Researcher: The binder covers a patch of loops and helix on a redoxin domain-containing protein from Bdellovibrionota, and is itself a 63-residue minibinder.

The target sequence is: MPRMLVILFLLGAIASCNSAPEITINKESTTPGTHLFAGDKRVELYKGSVAIGDNLNDLLEQKMGQRPIKEITVVNIVPSIDTKVCEAQTHLLGESKKLKSSIAKITISRDLPMAQSRFAREAKLENITYLSDYKTGDFGKSTGLMMKGSELLARGVIVTDAKGIIKYIQIVTNVYHLPDMDRAFNFANKLKK

The starting binder is: MPFRSEEDRRLARELKRRLKAGRGKEDPEAVLLRVLAENGISEDEFYTFQRRNGFFRHFLRYA

Predicted complex (target, then binder):
């Protein structure tokens, strides 16, 4: 067999070795305060709203007593940090080689602070600021980002300017899908202070 | 998600009871840590319990 056929066969074998279950990347967005899906199951969101133009710093201050945004920031919204898709989304944010070093990284969930701290240490993702809506859920409810029933936040990605004004938002239409993190990162890199 | 053992079900029932009793009065993390200490359960053991049973969804309903 010619050497060229052996090379093509090896390249095919290398591609097939990447067989870990692939997480679908969601290209769409639902509207906060409406609904999304968990697989085929319709899931209602608490009535509330958050949109481009809102000040995320003000929302976090009012609902969680935090005013963390001081730079252009990429903010992950995740249901539970210790689940497969949440872990993948958090690694994508924390390990991004595409984001400018000046862009801050936040992950918001309803996990206990002790669970977030343990995750950050074990995953070596301590370069992310972790915030939790665990006490009241008022952030998730008022923004329309909380799922009824599970009482977990939906999944999404937000980009803010240095003042905390939301410039980009994607909330996935299926909670088992990843947000389009590459699109969010490209947007954040092009955003002017 | 159903709990895997009677021991896990017992811990979940006690946590539910204590979290409901403290609702609106106490930090739910402080309640949790106190229950774990009273039962001689380390944070590592609770973390394993949480992963094994999916308890976190139940926790949020009761806090």
């Amino acid at each position: 067999m010619p050497r060229m056929l052996v090379i093509l066969f090896l390249l095919g074998a290398i591609a097939s070795c990447n067989s870990a279950p692939e997480i679908t990347i969601n290209k769409e967005s639902t509207t906060p305060g409406t609904h999304l899906f968990a697989g085929d199951k319709r899931v209602e969101l608490y009535k509330g709203s958050v949109a481009i133009g809102d000040n995320l710093n003000d929302l976090l201050e009012q609902k969680m007593g935090q005013r963390p945004i001081k730079e252009i920031t990429v903010v992950n919204i995740v249901p539970s940090i210790d689940t497969k898709v949440c872990e993948a989304q958090t690694h994508l944010l924390g390990e991004s080689k595409k984001l400018k070093s000046s862009i801050a990284k936040i992950t918001i969930s309803r996990d206990l602070p002790m669970a977030q701290s343990r995750f950050a240490r074990e995953a070596k993702l301590e370069n992310i600021t972790y915030l939790s809506d665990y006490k009241t859920g008022d952030f998730g409810k008022s923004t329309g980002l909380m799922m009824k029933g599970s009482e977990l936040l939906a999944r999404g990605v937000i980009v803010t300017d240095a003042k905390g004004i939301i410039k980009y938002i994607q909330i996935v239409t299926n909670v088992y899908h990843l947000p389009d993190m590459d699109r969010a990162f490209n947007f954040a890199n092009k955003l002017k202070k | 998600m159903p709990f895997r053992s009677e021991e896990d079900r017992r811990l979940a029932r006690e946590l539910k009871r204590r979290l409901k009793a403290g609702r609106g009065k106490e930090d739910p993390e402080a309640v949790l840590l106190r229950v774990l200490a009273e039962n001689g359960i380390s944070e590592d053991e609770f973390y394993t319990f949480q992963r094994r049973n999916g308890f976190f969804r139940h926790f949020l309903r009761y806090a």

What is that patch like?

Modeller: The target's Leu112, Pro113 and Met114 form a nonpolar stretch, with Tyr134 and Leu152 nearby and charged residues such as Arg110, Arg118 and Glu151 around them. Every structure and binding effect here is computed rather than measured.

Researcher: What happens in the step that takes the binder's leucine 32 to glutamate?

Modeller: It scores below the starting design. Leu32, in helix 2, only grazes the target's Leu112 and Met114, and with glutamate there is no reliable pose. A charge probably sits poorly beside those greasy side chains. The mutation is dropped.

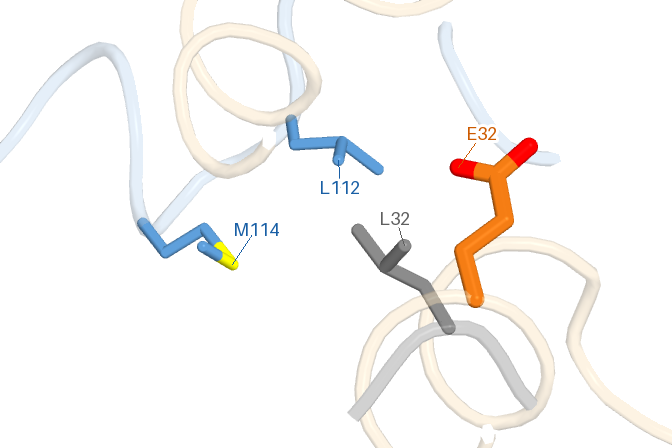
Leucine 32 to glutamate, laid onto the earlier pose near the target's Leu112 and Met114, with the old side chain gray, the new one orange and target residues blue. Dashes in these pictures mark polar contacts in a single prediction; only those that persist from model to model count as bonds in the text.

Researcher: And phenylalanine 56 to glutamate, in helix 4?

Modeller: That scores about level with the start, which stays the current lead. The ring lies against the target's Ser80, Arg110, Asp111 and Leu152. Glutamate trades this for a hydrogen bond to Ser80, while the binder's Leu32 settles against Leu112. The ring appears dispensable.

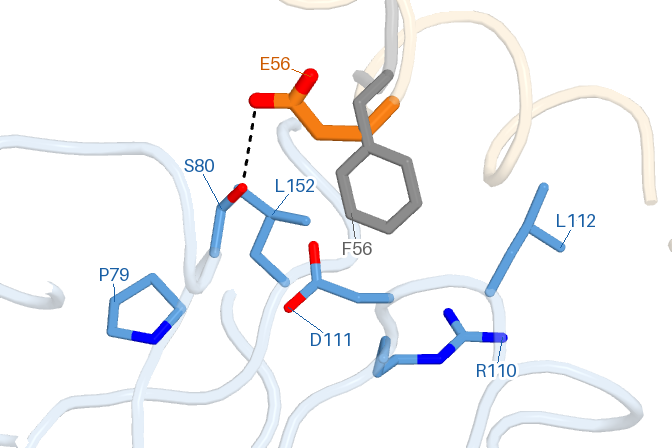
Phenylalanine 56 to glutamate, with the target's Ser80, Arg110, Asp111 and Leu152 among the residues drawn.

Researcher: How does tyrosine 47 to glutamine fare?

Modeller: It is expected to be a weaker binder and is set aside. Tyr47, in helix 3, rests on the target's Arg118, whereas the glutamine variant has no dependable placement. An aromatic face suits arginine's flat charged group, and a flexible amide may be a poor substitute.

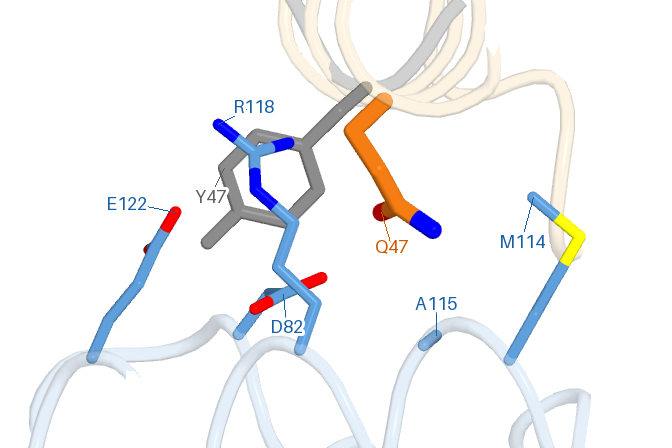
Tyrosine 47 to glutamine, near the target's Met114, Ala115 and Arg118.

Researcher: What about phenylalanine 56 to leucine?

Modeller: This scores above the start and becomes the current lead. Leucine keeps the contacts with the target's Arg110, Asp111 and Leu152 but leaves Ser80. The binder's Leu32 and Phe46 now reach Leu112 and its Phe59 meets Tyr134, though Leu60 loses Leu152. A smaller nonpolar side chain may let its neighbours seat more closely.

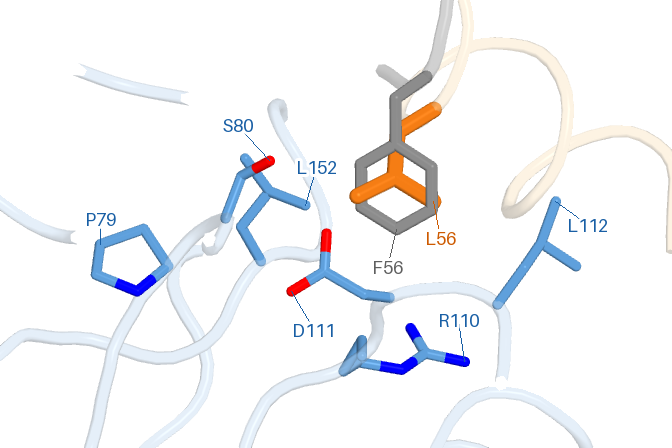
Phenylalanine 56 to leucine, beside the target's Arg110, Asp111 and Leu152.

Researcher: Further along helix 4, what does leucine 60 to proline do?

Modeller: It scores far below the current lead and is discarded. Leu60 lies across the target's Arg110, Tyr134 and Glu151, and with proline the complex cannot be modelled confidently. Proline removes that reach and lacks the backbone hydrogen a helix uses, so both packing and fold may suffer.

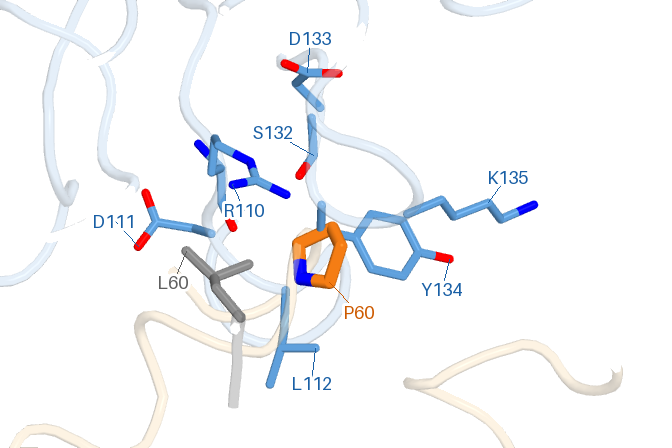
Leucine 60 to proline, laid onto the earlier pose near the target's Arg110, Tyr134 and Lys135.

Researcher: And histidine 58 to lysine, in the same helix?

Modeller: The prediction is essentially unchanged, so the current lead stays. Neither side chain makes lasting contact with the target, which probably explains the tolerance. Nearby, the binder's Arg57 picks up Leu152 and its Leu56 lets go of Arg110.

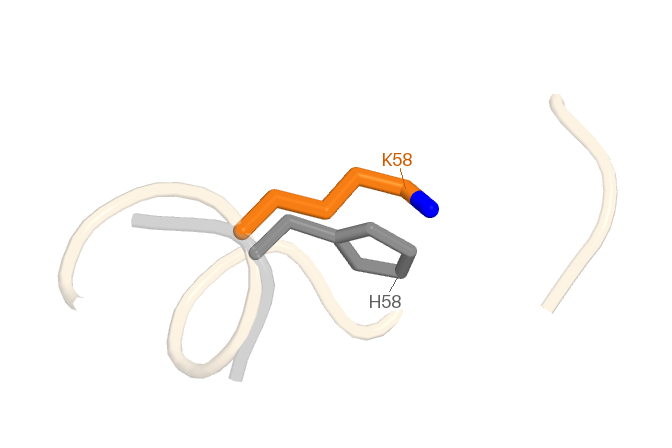
Histidine 58 to lysine, with no target residue close enough to be drawn.

Researcher: What comes of proline 28 to glycine?

Modeller: It scores much the same and is not adopted. Pro28, in helix 2, leans on the target's Tyr134. Glycine gives that up, and the binder's Leu32 slips off Leu112. Neither contact seems essential here.

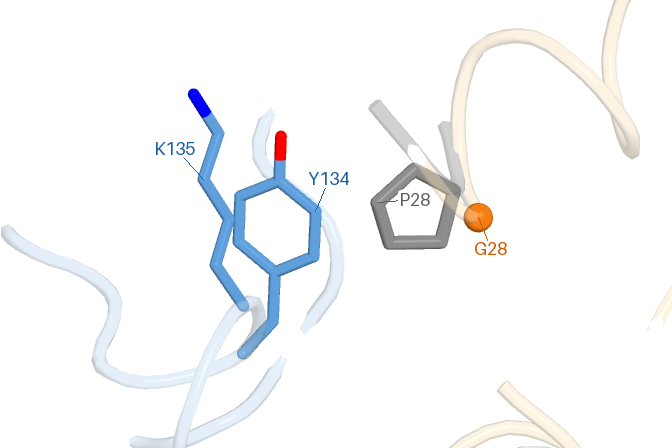
Proline 28 to glycine, beside the target's Tyr134 and Lys135.

Researcher: Next door, how about glutamate 29 to aspartate?

Modeller: Expect a far weaker binder, so glutamate stays. Glu29 fits against the target's Leu112, Pro113, Met114 and Tyr134, and hydrogen bonds to the backbone of Met114. The aspartate variant yields no trustworthy pose. It has the same charge but is one carbon shorter, which suggests that reaching the backbone is what matters.

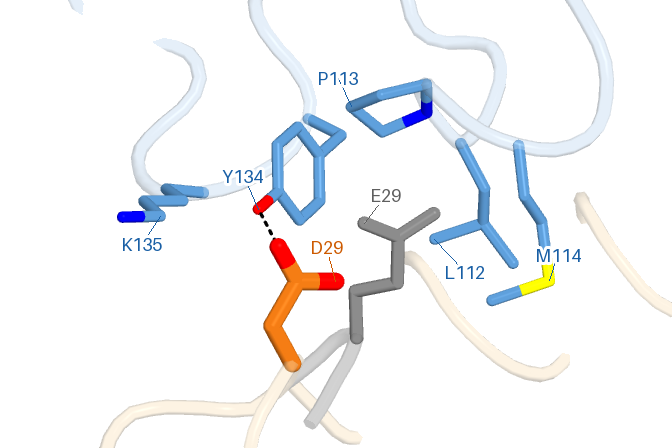
Glutamate 29 to aspartate, among the target's Leu112, Pro113, Met114 and Tyr134.

Researcher: What if a step combines leucine 32 to valine with arginine 51 to lysine?

Modeller: The pair scores far above the current lead and replaces it. Val32 only brushes the target's Leu112, where leucine had firm contact. In helix 3, Arg51 rested on the target's Asp82, while Lys51 just skims Asp82 and Glu87. The binder's Leu56 gains Ser80 and its Arg57 gains Leu152, but Leu60 loses Tyr134. These shifts don't readily explain so large a gain, and neither mutation can be credited alone.

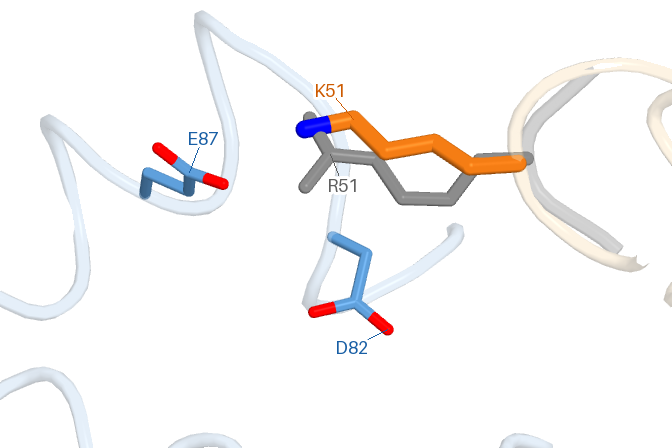
Arginine 51 to lysine, near the target's Asp82 and Glu87.

Researcher: How does phenylalanine 46 to glycine compare?

Modeller: It falls far below the current lead and is not kept. From helix 3, Phe46 covers the target's Leu112 and Met114, while glycine holds neither. The binder's Asp44 and Tyr47 add contacts with Arg118 and Ala115, but Glu29, Leu56 and Arg57 each lose one. Removing the ring probably leaves a hollow over the nonpolar stretch, and glycine may also loosen the helix.

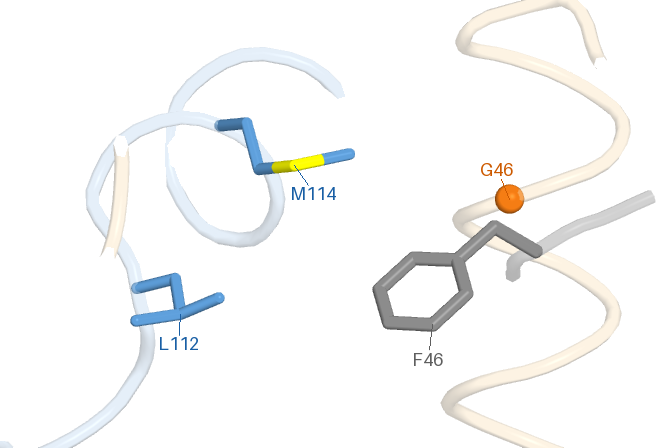
Phenylalanine 46 to glycine, beside the target's Leu112 and Met114.

Researcher: And leucine 60 to alanine?

Modeller: A weaker binder is expected, so leucine stays. Alanine still touches the target's Glu151 but no longer reaches Arg110. The binder's Lys51 gains a salt bridge to Glu87 and its Phe55 meets Leu112, while Glu29 and Phe46 lose Leu112 and Tyr47 loses Asp82. Since alanine suits helices, side-chain bulk seems to count here, with proline likely adding a backbone penalty.

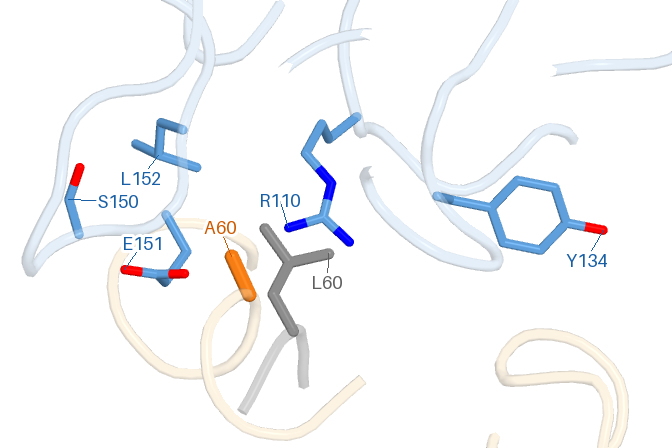
Leucine 60 to alanine, near the target's Arg110, Tyr134 and Glu151.

Researcher: Over in helix 1, what does alanine 12 to leucine do?

Modeller: That scores above the current lead and is carried forward. Neither residue has a steady hold on the target, and the only contact change is that the binder's Arg57 leaves Leu152. The interface doesn't explain the gain. Leucine might fill space within the binder, but that is a guess.

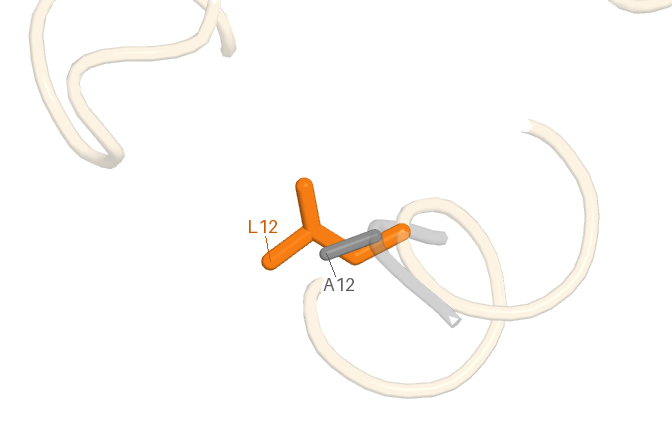
Alanine 12 to leucine, with no target residue within drawing range.

Researcher: What about glutamate 43 to aspartate together with tyrosine 47 to histidine?

Modeller: They score on a par with the current lead, which stands. Glu43, in helix 3, lies along the target's Arg118 and forms a salt bridge with Arg121, whereas Asp43 bridges to both. His47 rests on Arg118 as tyrosine does. Keeping an acid and a flat ring may be enough, although opposing effects could be cancelling.

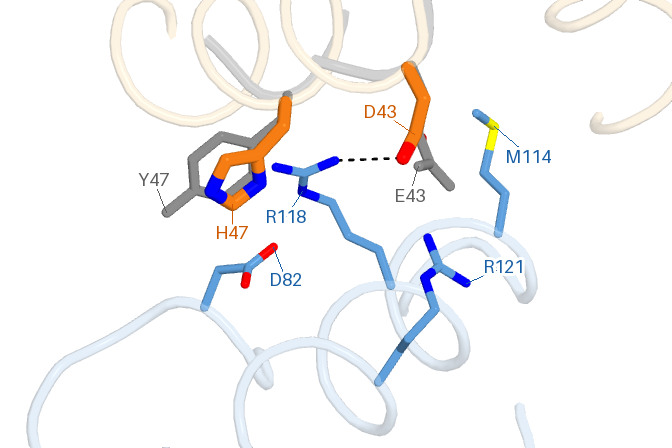
Glutamate 43 to aspartate and tyrosine 47 to histidine, near the target's Arg118 and Arg121.

Researcher: How does leucine 33 to tyrosine turn out?

Modeller: It is expected to be a much weaker binder and is dropped. Both side chains contact the target's Met114 from helix 2. With tyrosine, the binder's Glu29 and Val32 also press on Met114 and its Lys51 meets Asp82, but Glu43 loses its packing on Arg118 and Phe46 loses Leu112. The larger ring may crowd the site and displace helix 3.

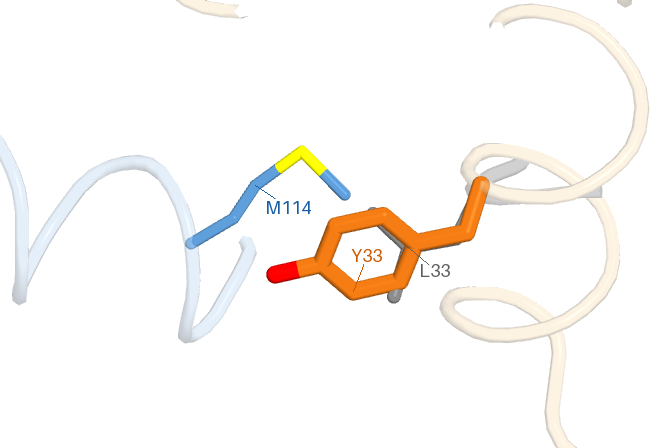
Leucine 33 to tyrosine, beside the target's Met114.

Researcher: And glutamate 43 to glutamine?

Modeller: This scores below the current lead, so glutamate remains. Glutamine loses both the packing on the target's Arg118 and the salt bridge to Arg121, and merely grazes Met114. The binder's Glu29 and Val32 gain packing on Met114, while Phe46 leaves Leu112. Glutamine is about the same size but neutral, so the missing charge is the likely cause.

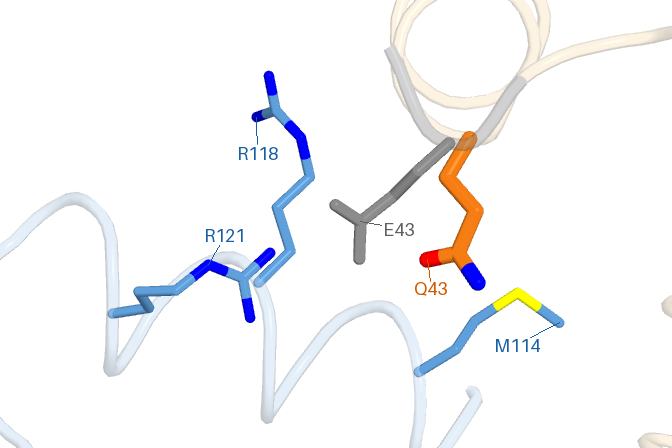
Glutamate 43 to glutamine, near the target's Met114, Arg118 and Arg121.

Researcher: Which design comes out best overall?

Modeller: The one carrying phenylalanine 56 to leucine, leucine 32 to valine, arginine 51 to lysine and alanine 12 to leucine. It scores far above the start, and its interface is predicted with confidence.

Its sequence is: MPFRSEEDRRLLRELKRRLKAGRGKEDPEAVVLRVLAENGISEDEFYTFQKRNGFLRHFLRYA

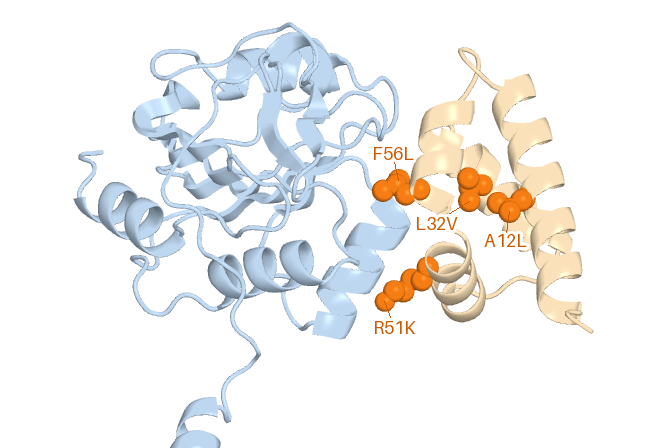
The whole final complex, with the target pale blue, the binder pale orange and the side chains that differ from the start as orange spheres.

Researcher: So what does this target want from a binder?

Modeller: The predictions favor nonpolar cover over the target's Leu112 and Met114, notably from the binder's Phe46 and Leu33, with Glu29 long enough to reach the Met114 backbone. Facing the target's Arg118 and Arg121, they favor an acid at binder position 43 and an aromatic ring at 47. Around the target's Arg110, Asp111 and Leu152, they favor leucines at binder positions 56 and 60. Leu12 and the Val32 and Lys51 pair also help, for unclear reasons, while positions 28 and 58 tolerate the changes tried.

On the binder, the predictions argue against glutamate at 32, tyrosine at 33, glutamine at 43 or 47, proline at 60, and shortening the side chain at 29, 46 or 60.